Mutations in a nanobody designed against a DjlA domain

The target is the Co-chaperone DjlA N-terminal domain-containing protein from Bacteroidota.

Target sequence: MFLNLLKGEEKAAFLTLARRVISADSDIAQKEMTLLDSMKREMELEDELELKMAEGTIEQLCAVFSSSKSKVSALMELIGIGFVDGKFVHEEQEVIFEIARHMGISKEETTMYIDWARRVYVN

Starting nanobody, numbered sequentially along the chain: QVQLQESGGGLVQPGGSLRLSCAASGDIDSILAKGWYRQSPGKQRELVATILLSGMTNHVYSVKGRFTISRENAKNAWYLQMNSLKPEDTGVYYCHAFLLDGEQSWGQGTQVTVSS

Structure prediction before any mutation:
């Protein structure tokens, strides 16, 4: 369903943002990399488009998303990715807040989504 | 508003299996995450499993390897396959939706009883 909401450029931007979240600290978990590889395969992304998006700033990547619904859905999925190994460290949170700002999602709303995800993923 | 309806509960022997179903109706586009919670006798309601729109899942430690959350997007439905059931799994199981703006929706619950 989420992938059906995204256009090809939005899919590539989403994957690139996800890589930025998981690489925000120096410690990349195996589960995070496996998840990204699975998502890339399901999106059927061309390598050329992914390489082009890899050079974008967070602001440029966020500008690819065209609707409020796709922005909120993308943010929620990125937060979930940050928790995939049971951790969501400060560096990943800072990237999430930067993404949210460029998507027009308030700090208060973003915090609410993070708090929910923490209760779900940190057991 | 989102309405949720569970089905598939019942009485089963230890080691048995059940499959719970949740059907969603209403403003389904507002759903950000889907889940299952349970409430055992004398305990607070607790998370069992969640699935995000991407298909990413999380299962609590006590059910890992035994329970599997899944979804069927075309039917606006999600499921909990419960295998190797134990008496400790006895309780009321609720489907759950986490919605835009932090709102939540709950089903009415379905009883699961694991007893010899």
């Amino acid at each position: 369903m989420f992938l059906n909401l995204l256009k090809g450029e939005e899919k590539a931007a989403f994957l690139t943002l996800a890589r930025r979240v998981i690489s925000a600290d120096s410690d990349i978990a195996q589960k995070e990399m496996t998840l990204l590889d699975s998502m890339k395969r399901e999106m059927e992304l061309e390598d050329e488009l992914e390489l082009k998006m890899a050079e974008g700033t967070i602001e440029q990547l966020c500008a690819v998303f065209s609707s409020s619904k796709s922005k909120v859905s993308a943010l929620m999925e990125l937060i979930g990715i940050g928790f995939v190994d049971g951790k969501f460290v400060h560096e990943e949170q800072e990237v999430i807040f930067e993404i949210a700002r460029h998507m027009g999602i308030s700090k208060e709303e973003t915090t609410m989504y993070i708090d929910w995800a923490r209760r779900v993923y940190v057991n | 508003q989102v309405q949720l309806q569970e089905s598939g509960g019942g009485l089963v022997q230890p080691g048995g299996s059940l499959r719970l179903s949740c059907a969603a109706s209403g403003d389904i586009d507002s759903i950000l995450a889907k889940g299952w919670y349970r409430q055992s006798p004398g305990k607070q309601r607790e998370l069992v499993a969640t699935i995000l729109l991407s298909g990413m899942t999380n299962h609590v430690y006590s059910v890992k390897g035994r329970f599997t959350i899944s979804r069927e997007n075309a039917k606006n439905a999600w499921y909990l396959q419960m295998n190797s059931l134990k008496p400790e799994d006895t309780g009321v199981y609720y489907c759950h939706a986490f919605l835009l703006d932090g709102e939540q929706s709950w089903g009415q619950g379905t009883q699961v009883t694991v007893s010899s």

All structures here are predicted, and every verdict on binding is computed from their interfaces rather than measured.

1. The variant with L to I at position 32, in CDR1, is predicted to lose affinity against the starting design, the first baseline. The binder's L32 rests against target Y113, whereas the variant cannot be placed with confidence. Isoleucine branches closer to the backbone, which may suit this arrangement less well.

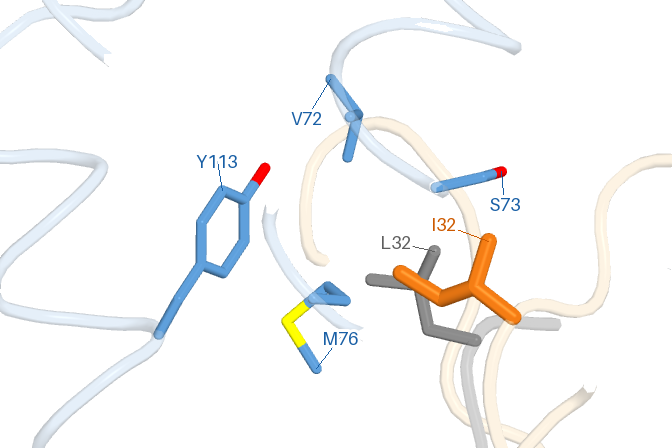
L to I at position 32 beside target V72, S73, M76 and Y113, with the old side chain gray, the new one orange and target residues blue. In every panel, a dashed line is a polar contact in that particular model; only those that persist from model to model count as bonds in the text.

2. F to M at position 98, in CDR3, leaves the nanobody a weaker predicted binder. Its F98 lies against the target's aromatic Y113 and W116. No reliable complex emerges with methionine, whose flexible chain may fill this space less firmly.

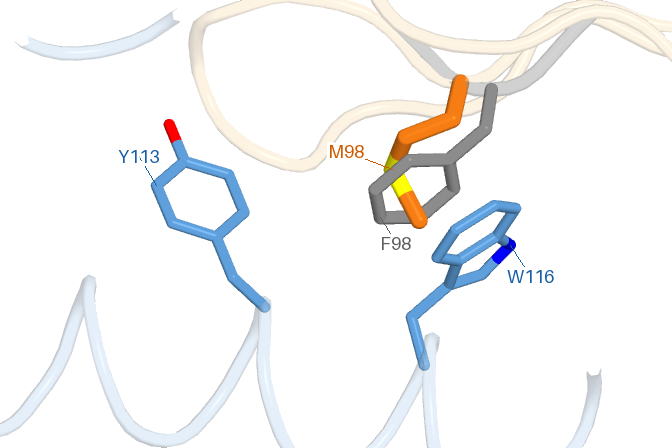
F to M at position 98, with target Y113 and W116.

3. In the variant with L to F at position 53, in CDR2, predicted recognition of the target is intact. The ring keeps leucine's contact with target F2 and the backbone hydrogen bond to E77, and also reaches M1. The extra bulk fits without evident benefit, so the baseline stays.

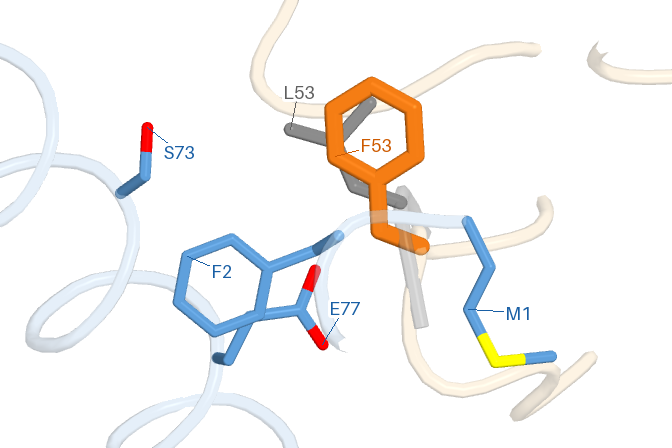
L to F at position 53, with target M1, F2, S73 and E77.

4. In the presence of G to S at position 102, in CDR3, modelled binding appears greatly diminished. The glycine only grazes target M112 and Y113, yet the serine candidate has no dependable placement. The loop may need glycine's backbone freedom, or may lack room for a side chain.

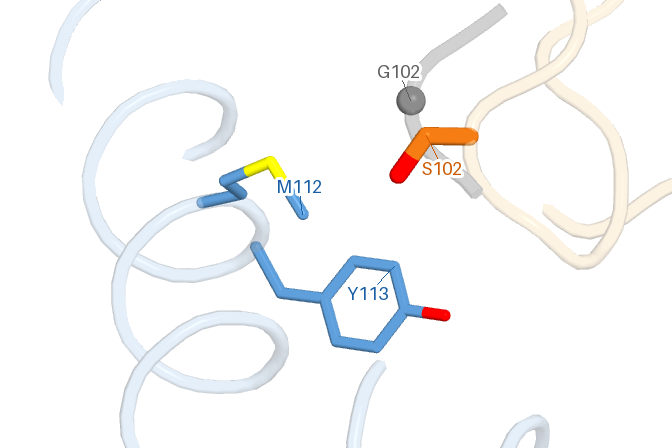
G to S at position 102, with target M112 and Y113.

5. If you make L to I at position 32, S to Y at position 54 in CDR2 and D to G at position 101 in CDR3, predicted binding goes up. The binder's S54 hydrogen bonds to target E77. Tyrosine keeps the backbone bond, adds another to the backbone of target L3, and spreads across L5, L6, S73, A74 and E77. Glycine at 101 removes a negative charge near target E109 while preserving the backbone bond to Y113.

The binder's I32 only brushes the target, its L52 gains target M76, and its L53 leaves target F2 and E77 for K69 and S73. Since isoleucine alone was unfavorable, the tyrosine's broad contact and the relief of repulsion are plausible causes, though neither is isolated. All three mutations enter the new baseline.

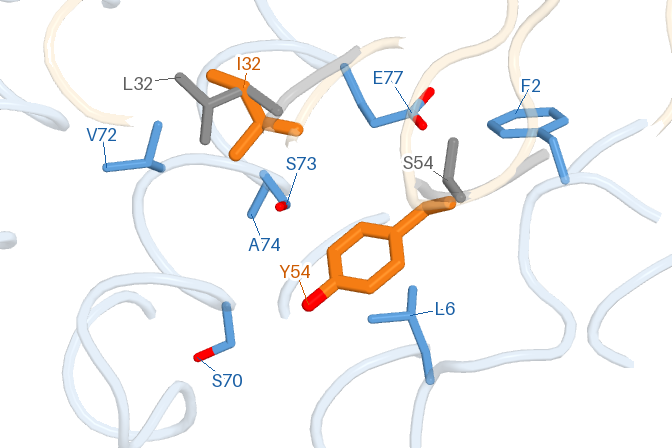
S to Y at position 54 and L to I at position 32, with the old binder laid onto the new pose, beside target F2, L6, S70, V72, S73, A74 and E77.

6. What Y to N at position 54, G to S at position 55 and N to Y at position 58 produce, all in CDR2, is much weaker predicted binding. In the baseline, G55 makes backbone hydrogen bonds to target F2 and E77, and N58 bonds to the backbone of target V120. The candidate disturbs both positions and removes the ring at 54. Its position on the target is uncertain, and no one mutation can be blamed.

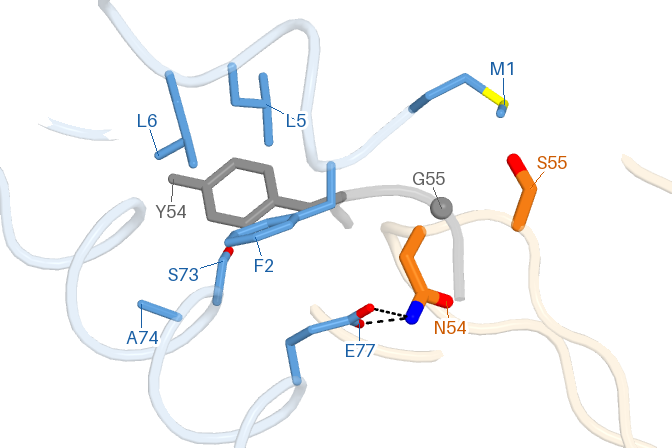
Y to N at position 54 and G to S at position 55, with target M1, F2, L5, L6, S73, A74 and E77.

7. The variant with Y to S at position 54, L to E at position 100 in CDR3 and G to D at position 101 loses much of its predicted affinity and has no trustworthy pose. It gives up the tyrosine's contacts, restores the acid that sat near target E109, and puts a charge where leucine met nonpolar target V72. Any of these could be costly.

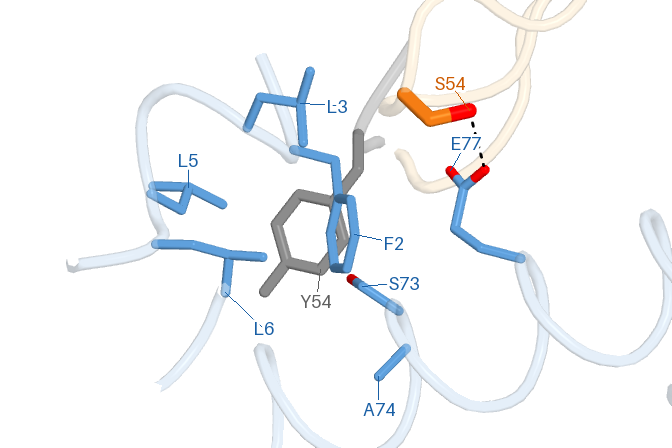
Y to S at position 54, with target F2, L3, L5, L6, S73, A74 and E77.

8. Y to S at position 54, F to L at position 98 and G to D at position 101 leave a far weaker predicted binder, again without a reliable complex. The baseline's F98 touches target M76, Y113 and W116. This candidate shares the reversions at 54 and 101 with the previous one, which casts suspicion on that pair and says little about leucine.

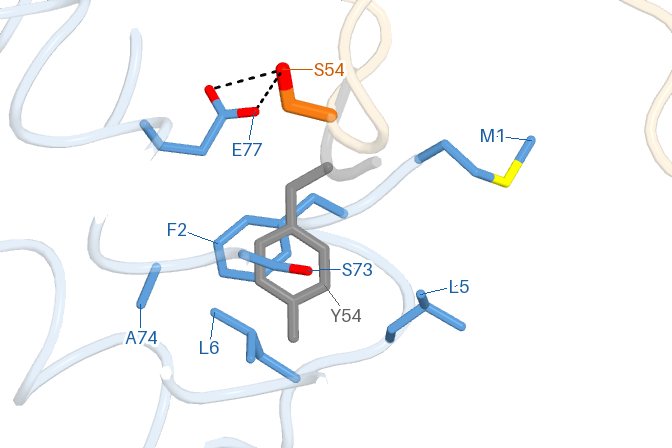
Y to S at position 54, with target M1, F2, L5, L6, S73, A74 and E77.

9. In the variant with F to P at position 98, computed recognition is far poorer. Proline keeps target W116 but loses M76 and Y113. The binder's M56 also loses its backbone bond to target E77, and new contacts from binder I32 and G101 do not compensate. Proline's rigid backbone and missing amide hydrogen may distort the base of CDR3.

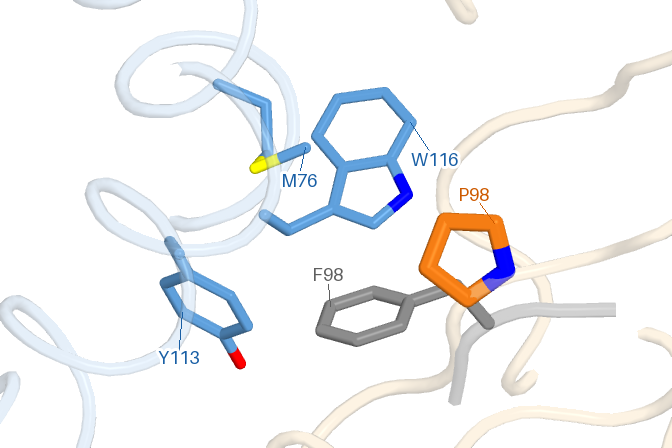
F to P at position 98, with target M76, Y113 and W116.

10. In the presence of I to K at position 32, G to F at position 55 and F to Y at position 98, predicted binding appears sharply diminished. No convincing pose is found. A charge near target V72 and M76, a ring where glycine approaches target F2 and E77, and a hydroxyl near target W116 are all possible liabilities that cannot be separated here.

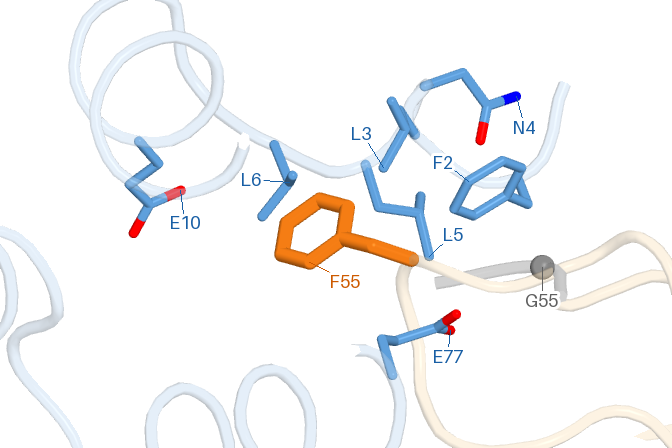
G to F at position 55, with the variant laid onto the earlier design's pose, beside target F2, L3, N4, L5, L6, E10 and E77.

11. If you make G to N at position 55, predicted binding stays put. Asparagine trades the backbone hydrogen bond with target F2 for packing against it, and keeps the bond to E77. The binder's M56 shifts from target G80, I81 and Y121 to M39, while binder H59 picks up Y121. These exchanges seem to balance, and the baseline keeps glycine.

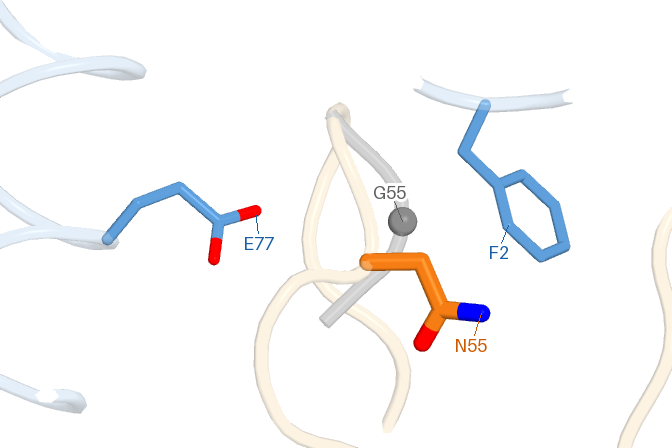
G to N at position 55, with target F2 and E77.

12. What L to F at position 53, Y to H at position 54 and N to L at position 58 produce is far weaker modelled binding, with no secure placement. Phenylalanine was tolerated earlier, although the binder's L53 now faces target K69 and S73. Histidine offers target L5 and L6 a smaller, more polar ring, and leucine cannot make the side-chain bond to target V120. Their separate effects are unknown.

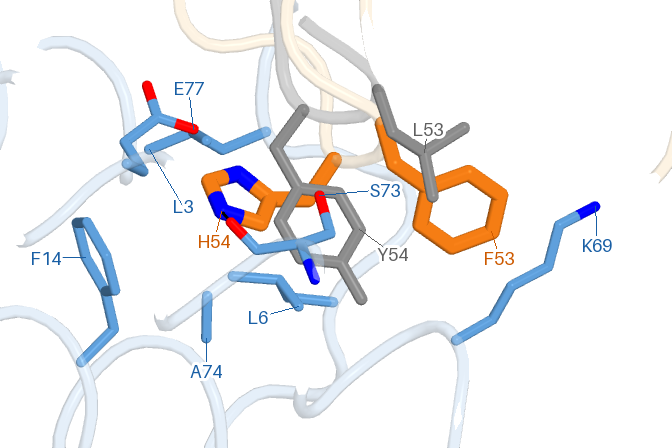
Y to H at position 54 and L to F at position 53, with target L3, L6, F14, K69, S73, A74 and E77.

13. The variant with I to P at position 32, A to Y at position 33 in CDR1 and L to F at position 52 in CDR2 suffers a large predicted loss of affinity. The baseline's A33 and L52 both lie against target W116, and L52 also meets M76 and E77. The candidate cannot be positioned reliably, perhaps because the rings crowd this patch or proline reshapes CDR1.

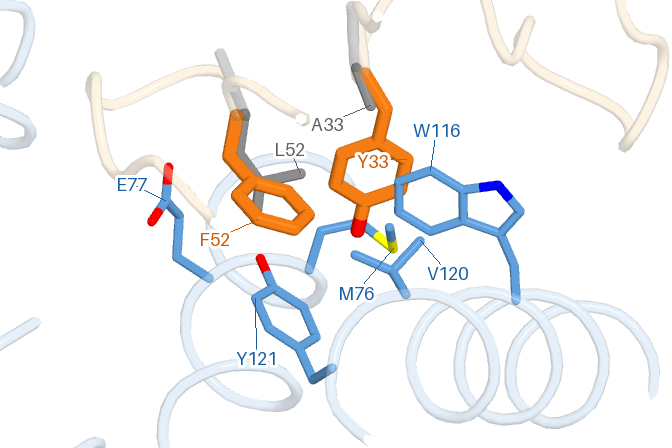
L to F at position 52 and A to Y at position 33, with the variant laid onto the earlier design's pose, beside target M76, E77, W116, V120 and Y121.

14. I to F at position 32 leaves a much weaker predicted binder, whose pose is doubtful. Isoleucine makes only light contact with target V72, S73, M76 and Y113, but light contact need not mean spare room. A rigid ring may be too large between these helices.

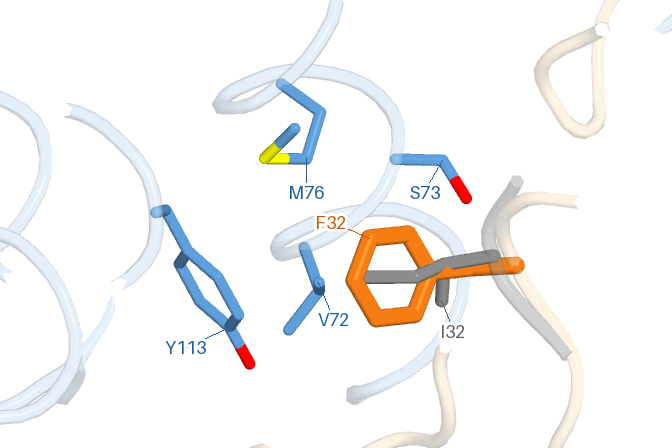
I to F at position 32, with target V72, S73, M76 and Y113.

15. In the variant with F to L at position 98, predicted recognition is better, and leucine joins the baseline. It retains target W116 and gives up M76 and Y113, so the contacts do not explain the gain. Leucine may fit compactly without proline's backbone constraint or methionine's flexibility. Its presence in candidate 8 shows how companion mutations can hide a useful one.

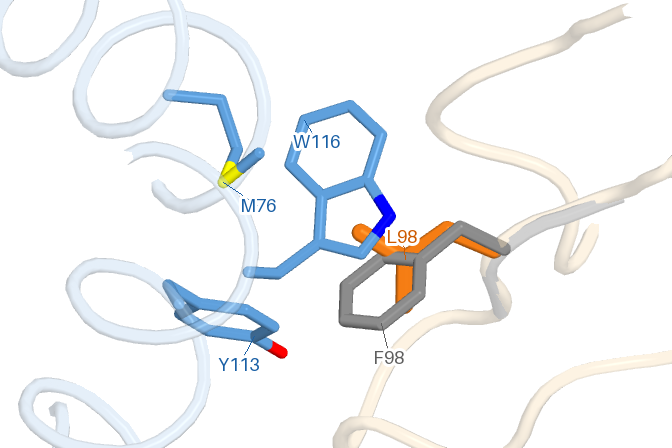
F to L at position 98, with target M76, Y113 and W116.

16. In the presence of L to Y at position 53, modelled binding appears enhanced. Tyrosine meets the same target residues as leucine, L5, K69 and S73, and its ring and hydroxyl may suit this partly polar surface. The gain could also be indirect: binder I31 forms a backbone bond to target K69, binder I32 settles against that lysine, and binder G55 regains its backbone bond with target F2. Although the binder's M56 loses target Y121, this candidate becomes the baseline.

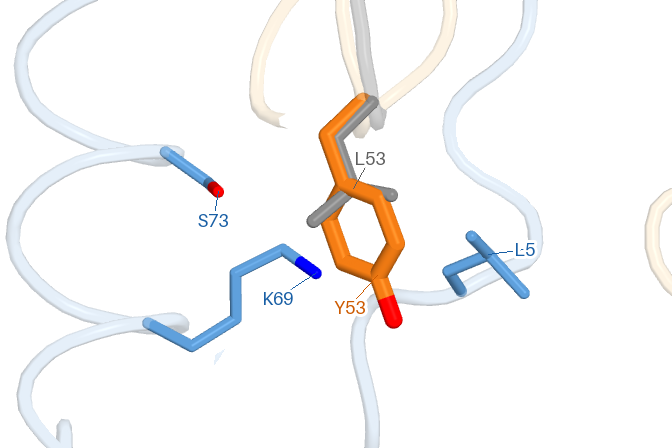
L to Y at position 53, with target L5, K69 and S73.

17. If you make N to L at position 58, predicted binding goes down. Leucine still touches target V120 and Y121, and binder M56 recovers Y121, but the hydrogen bond to the backbone of V120 disappears. That bond is probably worth more than the added nonpolar surface.

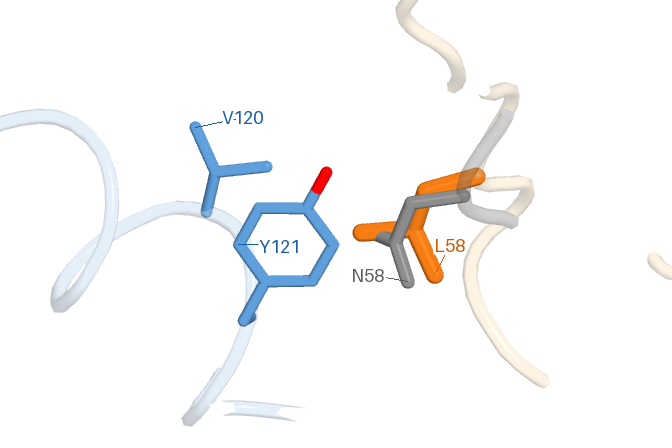
N to L at position 58, with target V120 and Y121.

18. What L to M at position 52 produces is weaker predicted binding. Methionine keeps target M76, E77 and W116 and reaches Y121, as does binder M56. However, binder G55 loses its backbone bond with target F2, suggesting that the longer side chain nudges CDR2 out of place.

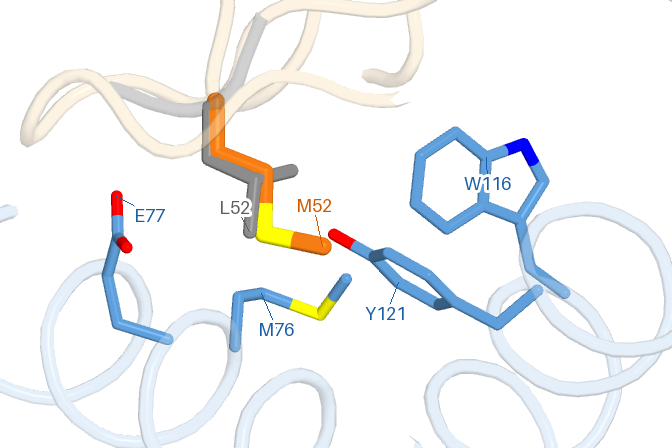
L to M at position 52, with target M76, E77, W116 and Y121.

Candidate 16 is the best design overall, carrying I32, Y53, Y54, L98 and G101. Its interface is modelled with confidence, and it is predicted to bind far better than the starting nanobody.

Final sequence: QVQLQESGGGLVQPGGSLRLSCAASGDIDSIIAKGWYRQSPGKQRELVATILYYGMTNHVYSVKGRFTISRENAKNAWYLQMNSLKPEDTGVYYCHALLLGGEQSWGQGTQVTVSS

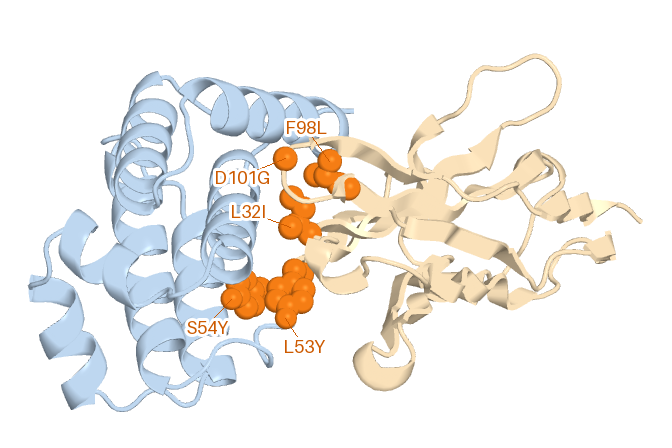
The whole final complex, with the target pale blue, the binder pale orange and side chains that differ from the start as orange spheres.

Against this target, the predictions favor an interface carried largely by CDR2. Tyrosines at binder positions 53 and 54 cover target L5, L6, K69, S73 and A74, while the backbone of binder residues 54 to 56 hydrogen bonds to target E77. Binder position 55 accepts glycine or asparagine, and 58 prefers asparagine for its bond to the target's V120 backbone.

Around target V72, M76, Y113 and W116, the predictions favor compact nonpolar side chains: leucine at binder positions 52 and 98, with I32, A33 and L100 retained. They also favor glycine at 102 and, less certainly, at 101. They disfavor phenylalanine at 32, methionine at 52 or 98, proline at 98, leucine at 58 and serine at 102. Removing the tyrosine at 54 or placing acids at 100 and 101 also looks costly, though that evidence comes only from combined mutations.